Fitting a nanobody to a BC1872 family protein

Our target was a BC1872 family protein from an unclassified Paenibacillus: MTREQIIDKWETLDPRARDAWVALAVFKWRIMGDQIFPPEGEQLRSSKVQYEDGRFSIILPNYTTDIAAAWTVVDESAKWGGMQIGCYGKPDARYYEVYTYTDTHPYSYPIDITKETAPEAIGLAAIIAKLSTAK

Our starting nanobody, numbered sequentially along its chain, was: DVQLVESGGGLVQPGGSLRLSCAASGDFYLVIRMGWYRQAPGKQRELVATIDIAGRIDYADSVKGRFTISRDNAKNTVYLQMNSLRPEDTAVYYCNAIDFRGDGTAISYWGQGTLVTVSS

The predicted pose of the binder on its target:
Amino acid sequence: MTREQIIDKWETLDPRARDAWVALAVFKWRIMGDQIFPPEGEQLRSSKVQYEDGRFSIILPNYTTDIAAAWTVVDESAKWGGMQIGCYGKPDARYYEVYTYTDTHPYSYPIDITKETAPEAIGLAAIIAKLSTAK
Amino acid sequence: DVQLVESGGGLVQPGGSLRLSCAASGDFYLVIRMGWYRQAPGKQRELVATIDIAGRIDYADSVKGRFTISRDNAKNTVYLQMNSLRPEDTAVYYCNAIDFRGDGTAISYWGQGTLVTVSS
């Protein structure tokens, strides 16, 4: 997908769909049947309940609305060069800017995302870093 | 109202090529994976190829190097380019889409299938 296609799709989604996209693109969540799952052997710190008797719900962190969950995306970004995060503007009109890079050429294809909240800027920038085509 | 519509099936000689298309229409939300499955007479439905929202592609071993899955990101459309077709590729080919709903569940949709016959 191009950067523009990713941004256009992102703007159509609610927060939980955006969270799923982060899980799939950034954290390599698996798709099994009609559900999504974390990578095998990984334990989540989500408040979701996972039943041991063969029933379970999808454990999906609030990556794009909760700063603690979003910070796990920032930590994961160390694998492709990290993120710079800035908070700007006035107290009643703040915005957040996230700089990062694509996985293959961190200094050749910079990513600059501005949003009204840090978790949203972090999530979108990470998806672009993982999925956008170099050209 | 949600539909998957396959097209491009037909009769082709061994060694020939076909391109299958699957158009998703209706109120899809976030399609996290699309793919192709096939079912030959008297056999179980088997995976042929999938492509997910992260761009990860998976092929059945029997089609690697001959079949190519691709996705038109603008239209929620998936394609299967089938080259070097063999009689054992004869089957009904089904499109599948997994749509992630805002409530944290994913819904699997299936097309009605398109027949591919490889025969001299």
């Amino acid at each position: 997908m191009t950067r523009e296609q990713i941004i256009d799709k992102w703007e159509t989604l609610d927060p939980r769909a955006r969270d799923a996209w982060v899980a799939l693109a950034v954290f390599k969540w698996r798709i099994m049947g009609d559900q999504i799952f974390p990578p095998e052997g990984e334990q989540l710190r989500s408040s979701k309940v996972q039943y041991e008797d063969g029933r379970f719900s999808i454990i999906l962190p609030n990556y794009t609305t909760d700063i603690a969950a979003a910070w796990t995306v920032v930590d994961e970004s160390a694998k492709w060069g990290g993120m710079q995060i800035g908070c700007y503007g006035k107290p009643d009109a703040r915005y957040y800017e996230v700089y990062t890079y694509t996985d293959t050429h961190p200094y050749s294809y910079p990513i600059d995302i501005t949003k009204e909240t840090a978790p949203e800027a972090i999530g979108l920038a990470a998806i672009i870093a993982k999925l956008s085509t170099a050209k | 109202d949600v539909q998957l519509v396959e097209s491009g099936g037909g009769l082709v000689q061994p060694g020939g090529s076909l391109r299958l298309s699957c158009a998703a229409s209706g109120d899809f939300y976030l399609v996290i994976r699309m793919g192709w499955y096939r079912q030959a007479p008297g056999k179980q439905r088997e995976l042929v190829a999938t492509i997910d929202i992260a761009g990860r592609i998976d092929y059945a071993d029997s089609v690697k190097g001959r079949f190519t899955i691709s996705r038109d990101n603008a239209k929620n459309t998936v394609y299967l380019q089938m080259n070097s077709l063999r009689p054992e590729d004869t089957a009904v080919y089904y499109c599948n889409a997994i749509d992630f709903r805002g409530d944290g569940t994913a819904i699997s949709y299936w097309g009605q299938g398109t027949l591919v016959t490889v025969s001299s």

Every structure and binding effect here came from computer prediction, not from laboratory measurement.

We began with D52F in the binder's CDR2 and G102K in CDR3. With these engineered in, the target was predicted to find it a far looser partner. D52 had only grazed target I31, and G102 target D14 and R16. The variant could not be docked reliably, so crowding by the larger side chains was only a guess.

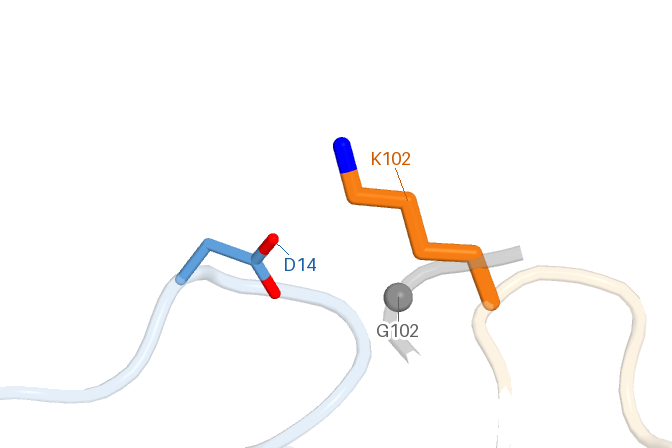
Binder G102K near target D14, with the old side chain gray, the new one orange and target residues blue. Here and below, any dashes link polar atoms that lie close in one sampled model; a bond that most other predictions lack is treated as absent in the text.

The effect of Y29F and L30Y in CDR1, judged against the parent sequence, was a large drop in predicted binding. Y29 had hydrogen-bonded to target K9 and D14, and both binder residues had rested on target L13 and A17. No dependable pose emerged to show whether the missing hydroxyl or the added ring mattered.

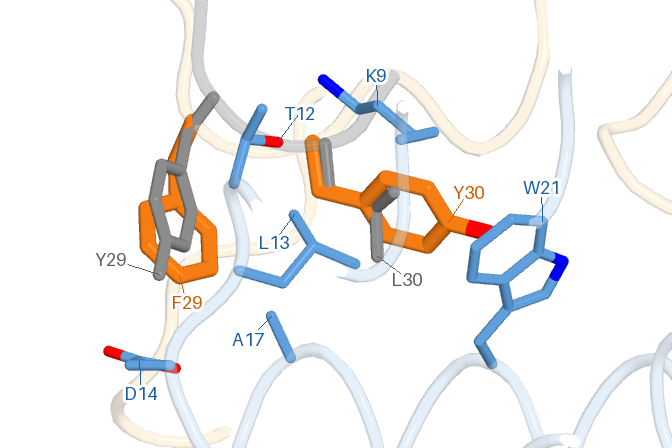
Y29F and L30Y overlaid on the parent's pose, near target K9, L13, D14 and A17.

Next we examined I32L with G102N. Modelled binding was diminished. Leucine lay against target L24 and I31 just as isoleucine had, and asparagine, like glycine, only brushed target D14 and R16. The contacts did not explain the decline.

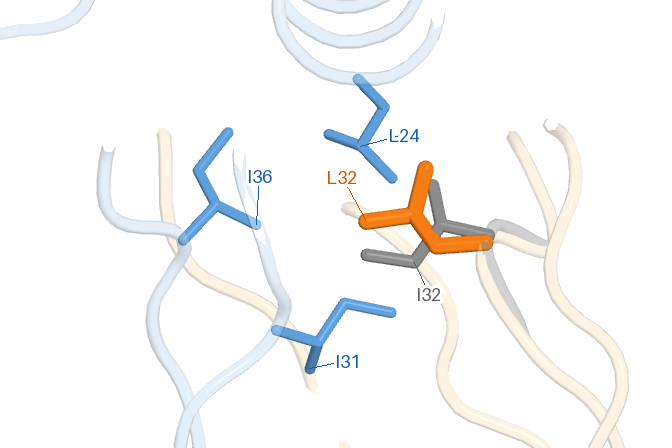
I32L beside target L24, I31 and I36.

Given Y29L and A106V, the binder was expected to be an essentially unchanged partner. Leucine gave up the tyrosine's hydrogen bonds and touched only target A17, while binder R33 lost its bond to the target I31 backbone. Valine kept alanine's backbone bond to target D34. The tyrosine's bonds thus seemed dispensable, but we kept the parent sequence.

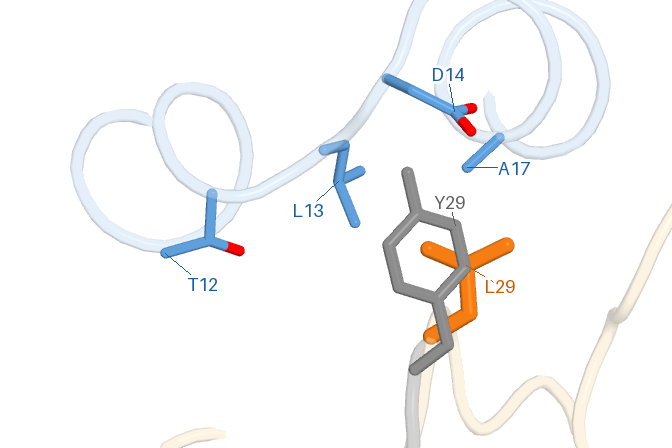
Y29L near target L13, D14 and A17.

The computed effect of F28T and Y29S on binding was an improvement. F28 had made no lasting contact, and threonine just reached target L13. Serine lay against target L13 and D14, bonding to D14 backbone to backbone. The pose shifted: binder L30 moved from target L13 and A17 to D14, and binder I32 left target L24 for A17 and A20. Shedding the rings may have let CDR1 settle differently. Both substitutions entered the parent sequence.

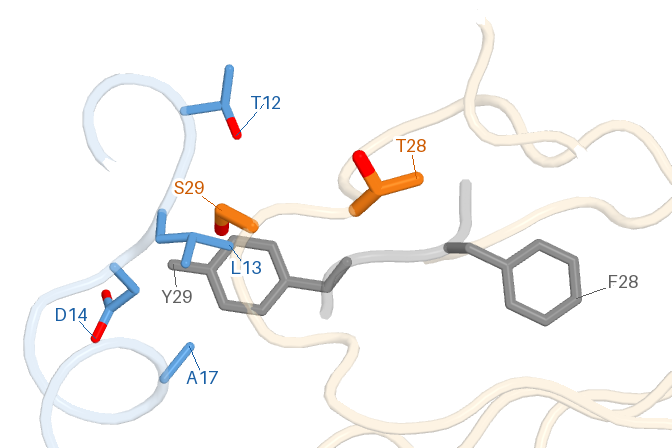
F28T and Y29S near target T12, L13, D14 and A17.

We then tried F100Y and T105L in CDR3, and predicted binding was enhanced. Tyrosine kept the phenylalanine's contacts with target I36 and L60 and added R16. Where threonine had skimmed target D34, leucine packed against target Q35 and Y51, plausibly because its longer, nonpolar side chain covered more of those strand residues. We carried both forward.

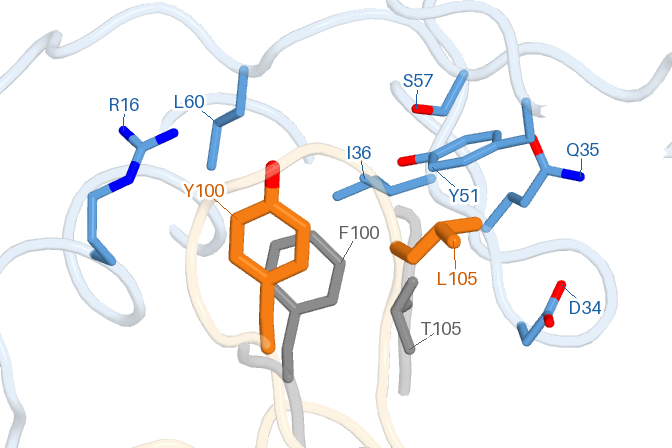
F100Y and T105L among target R16, Q35, I36, Y51 and L60.

With R33L in CDR1, R56V in CDR2 and G104N in CDR3, the binder became a looser partner in the model. Leucine preserved arginine's contact with target I31. Valine withdrew a positive charge from beside target R30, but made no lasting contact itself. Asparagine gained a backbone hydrogen bond with target S57 and contact with I59, where glycine had lightly touched several residues. Nothing here clearly accounted for the loss.

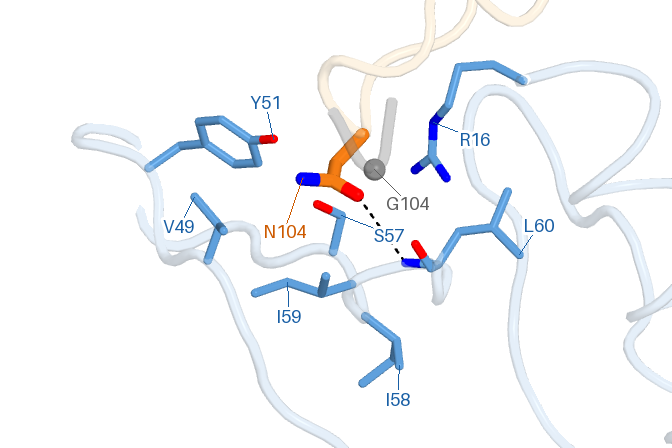
G104N near target Y51, S57, I58 and I59.

The effect of D52F, I53Y and G102A on expected binding was a steep reduction, and no trustworthy pose remained. Binder I53 had nestled against target L13 and W21, with a backbone hydrogen bond to W21, so tyrosine may have been too large. But D52F, near target L24 and I31, and a replacement for G102, near target R16, also echoed our opening round, leaving the cause unresolved.

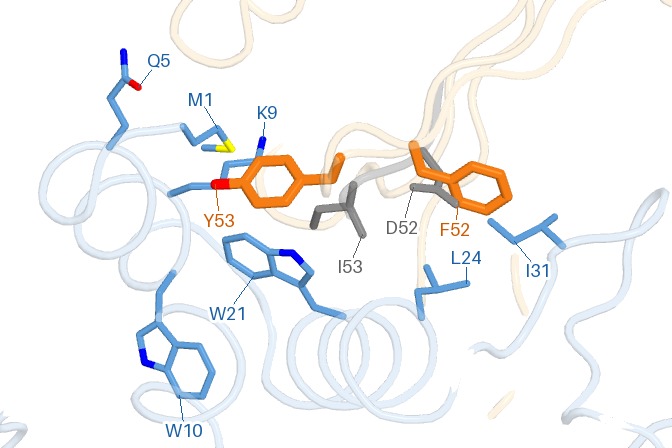
D52F and I53Y overlaid on the parent's pose, near target W21, L24 and I31.

We revisited R33L and G104N, this time keeping R56. Computed binding was diminished. Leucine again lay on target I31, but asparagine made only glancing contacts, including target S57 through L60. Binder D52 gained target L24, while binder L105 lost target Q35. Perhaps this loop needed glycine's small size or flexibility, although G104N was never tested alone.

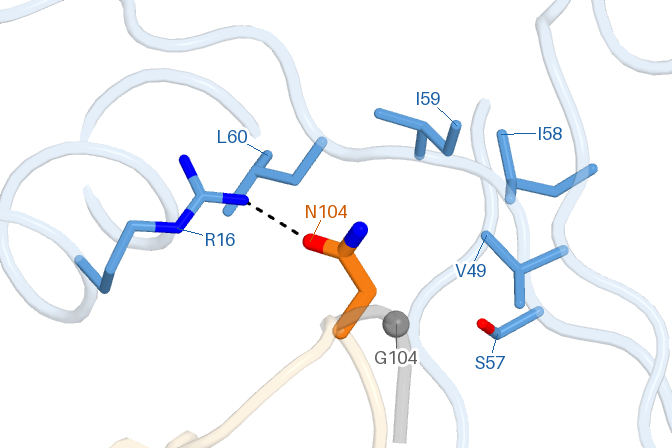
G104N beside target R16, V49 and S57 through L60.

Once I32Y, R33I and R56Y were built in, the target was predicted to hold the binder far more loosely. Binder I32 had sat against target A17, A20 and I31, R33 against I31, and R56 against R30. A ring might not have fitted against those helix alanines, but without a credible pose we could not tell.

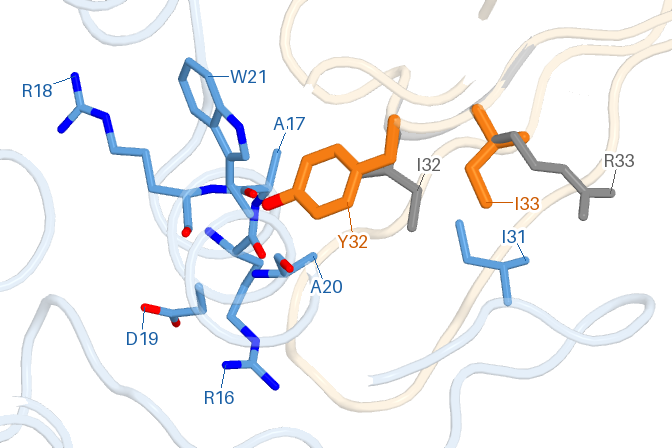
I32Y and R33I overlaid on the parent's pose, near target A17, A20, W21 and I31.

Judged against the parent sequence, R33L, R56V and the CDR3 substitution I98K improved modelled binding. Leucine retained target I31, and valine left target R30, presumably relieving repulsion between arginines. Lysine packed against target G33, which isoleucine had hardly reached. Binder D52 also gained target L24, and in the framework N73 met target M1 and N76 hydrogen-bonded to target K9. R33L and R56V had fared worse alongside G104N, so the difference lay in keeping glycine, adding lysine, or both. All three substitutions were kept.

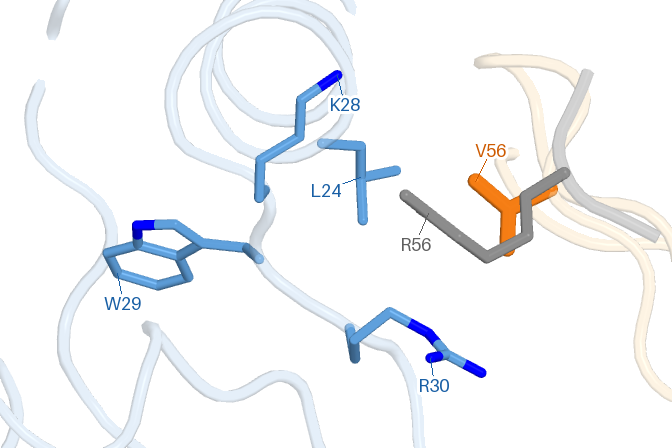
R56V near target K28, W29 and R30.

We next examined S29T, I32L and Y100F. Predicted binding was greatly diminished. Threonine matched serine's contacts, but leucine lost target I31. Phenylalanine, lacking the hydroxyl, lost tyrosine's hydrogen bond to the target I58 backbone and moved from target I36 and L60 to I31, D34 and Q35. Binder R101 and G102 lost their backbone bonds to target R16. New salt bridges, from binder K98 to target D34 and binder D103 to target R16, did not compensate. The hydroxyl may have helped hold CDR3 in place.

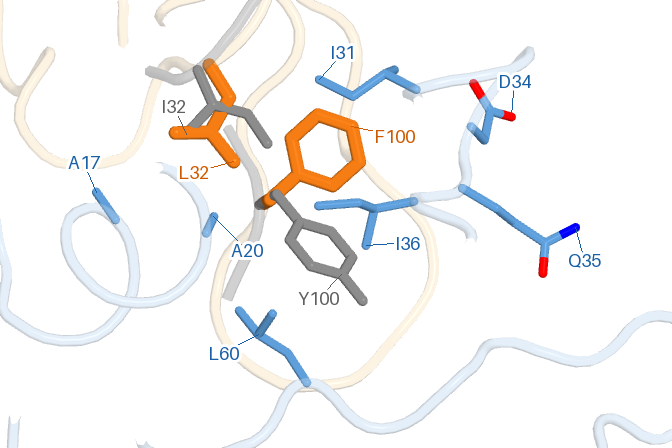
I32L and Y100F near target A20, I31, D34, I36 and L60.

With A54Y and V56E in CDR2, the binder was computed to be a far looser partner, with no reliable pose. Alanine had fitted against target L24 and A25, where tyrosine probably lacked room. Valine had made no steady contact, and any attraction between glutamate and target R30 did not rescue the pair.

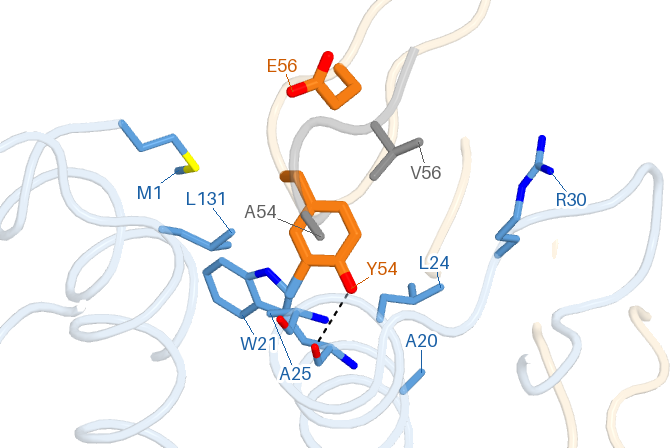
A54Y and V56E near target L24, A25 and R30.

The effect of L33F and K98S was a large reduction in expected binding. Leucine had rested on target I31 and lysine on target G33. The ring might have crowded the first site, or serine fallen short of the second, but the model could not place this variant convincingly.

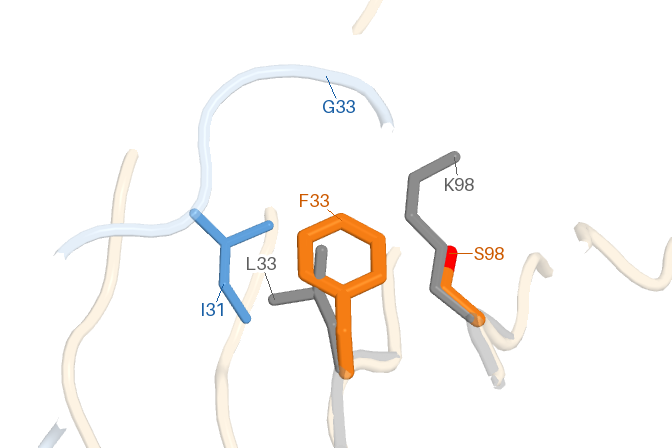
L33F and K98S overlaid on the parent's pose, near target I31 and G33.

We also examined the reversions V56R, K98I and L105T, which diminished predicted binding. Arginine again brought like charge beside target R30, and isoleucine only grazed target G33 and D34. Threonine gave up leucine's packing on target D34, Q35 and Y51 and its backbone bond to Y51. Binder Y100, R101 and G102 also lost hydrogen bonds to target I58, R16 and L60, respectively, suggesting that the CDR3 contacts depended on one another.

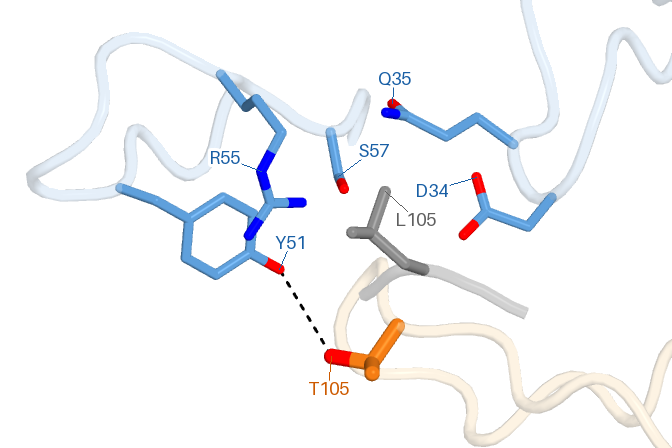
L105T near target D34, Q35 and Y51.

The best design therefore carried F28T, Y29S, R33L, R56V, I98K, F100Y and T105L. It had a confidently modelled interface and was predicted to bind far better than the start: DVQLVESGGGLVQPGGSLRLSCAASGDTSLVILMGWYRQAPGKQRELVATIDIAGVIDYADSVKGRFTISRDNAKNTVYLQMNSLRPEDTAVYYCNAKDYRGDGLAISYWGQGTLVTVSS

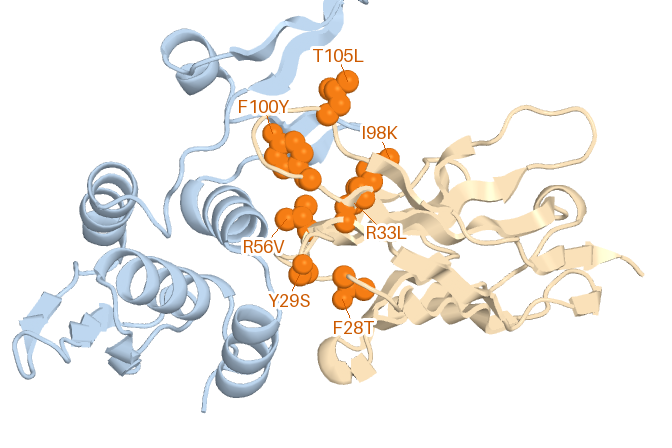
The final complex, target pale blue and binder pale orange, with side chains that differ from the start as orange spheres.

So what did this target want? Since substitutions always came in groups, each preference remained an inference. In CDR1, the predictions favored small polar residues at 28 and 29, with S29 against target L13 and D14, and aliphatic side chains at 32 and 33, covering target A17, A20 and I31. In CDR2, they favored compact, nonpolar I53 and A54 against target W21, L24 and A25, and an uncharged residue at 56. In CDR3, they favored the long K98 over target G33, Y100 on target I36 and L60 with its hydroxyl available to I58, and L105 on target Q35 and Y51, supported by backbone bonds from binder 101, 102 and 106.

The predictions argued against replacing the binder's glycines at 102 and 104, swapping I32 for leucine, or leaving an arginine beside target R30. Above all, they discouraged new aromatic rings in CDR1 and CDR2, since every variant that put one at 30, 32, 33, 52, 53, 54 or 56 fared far worse.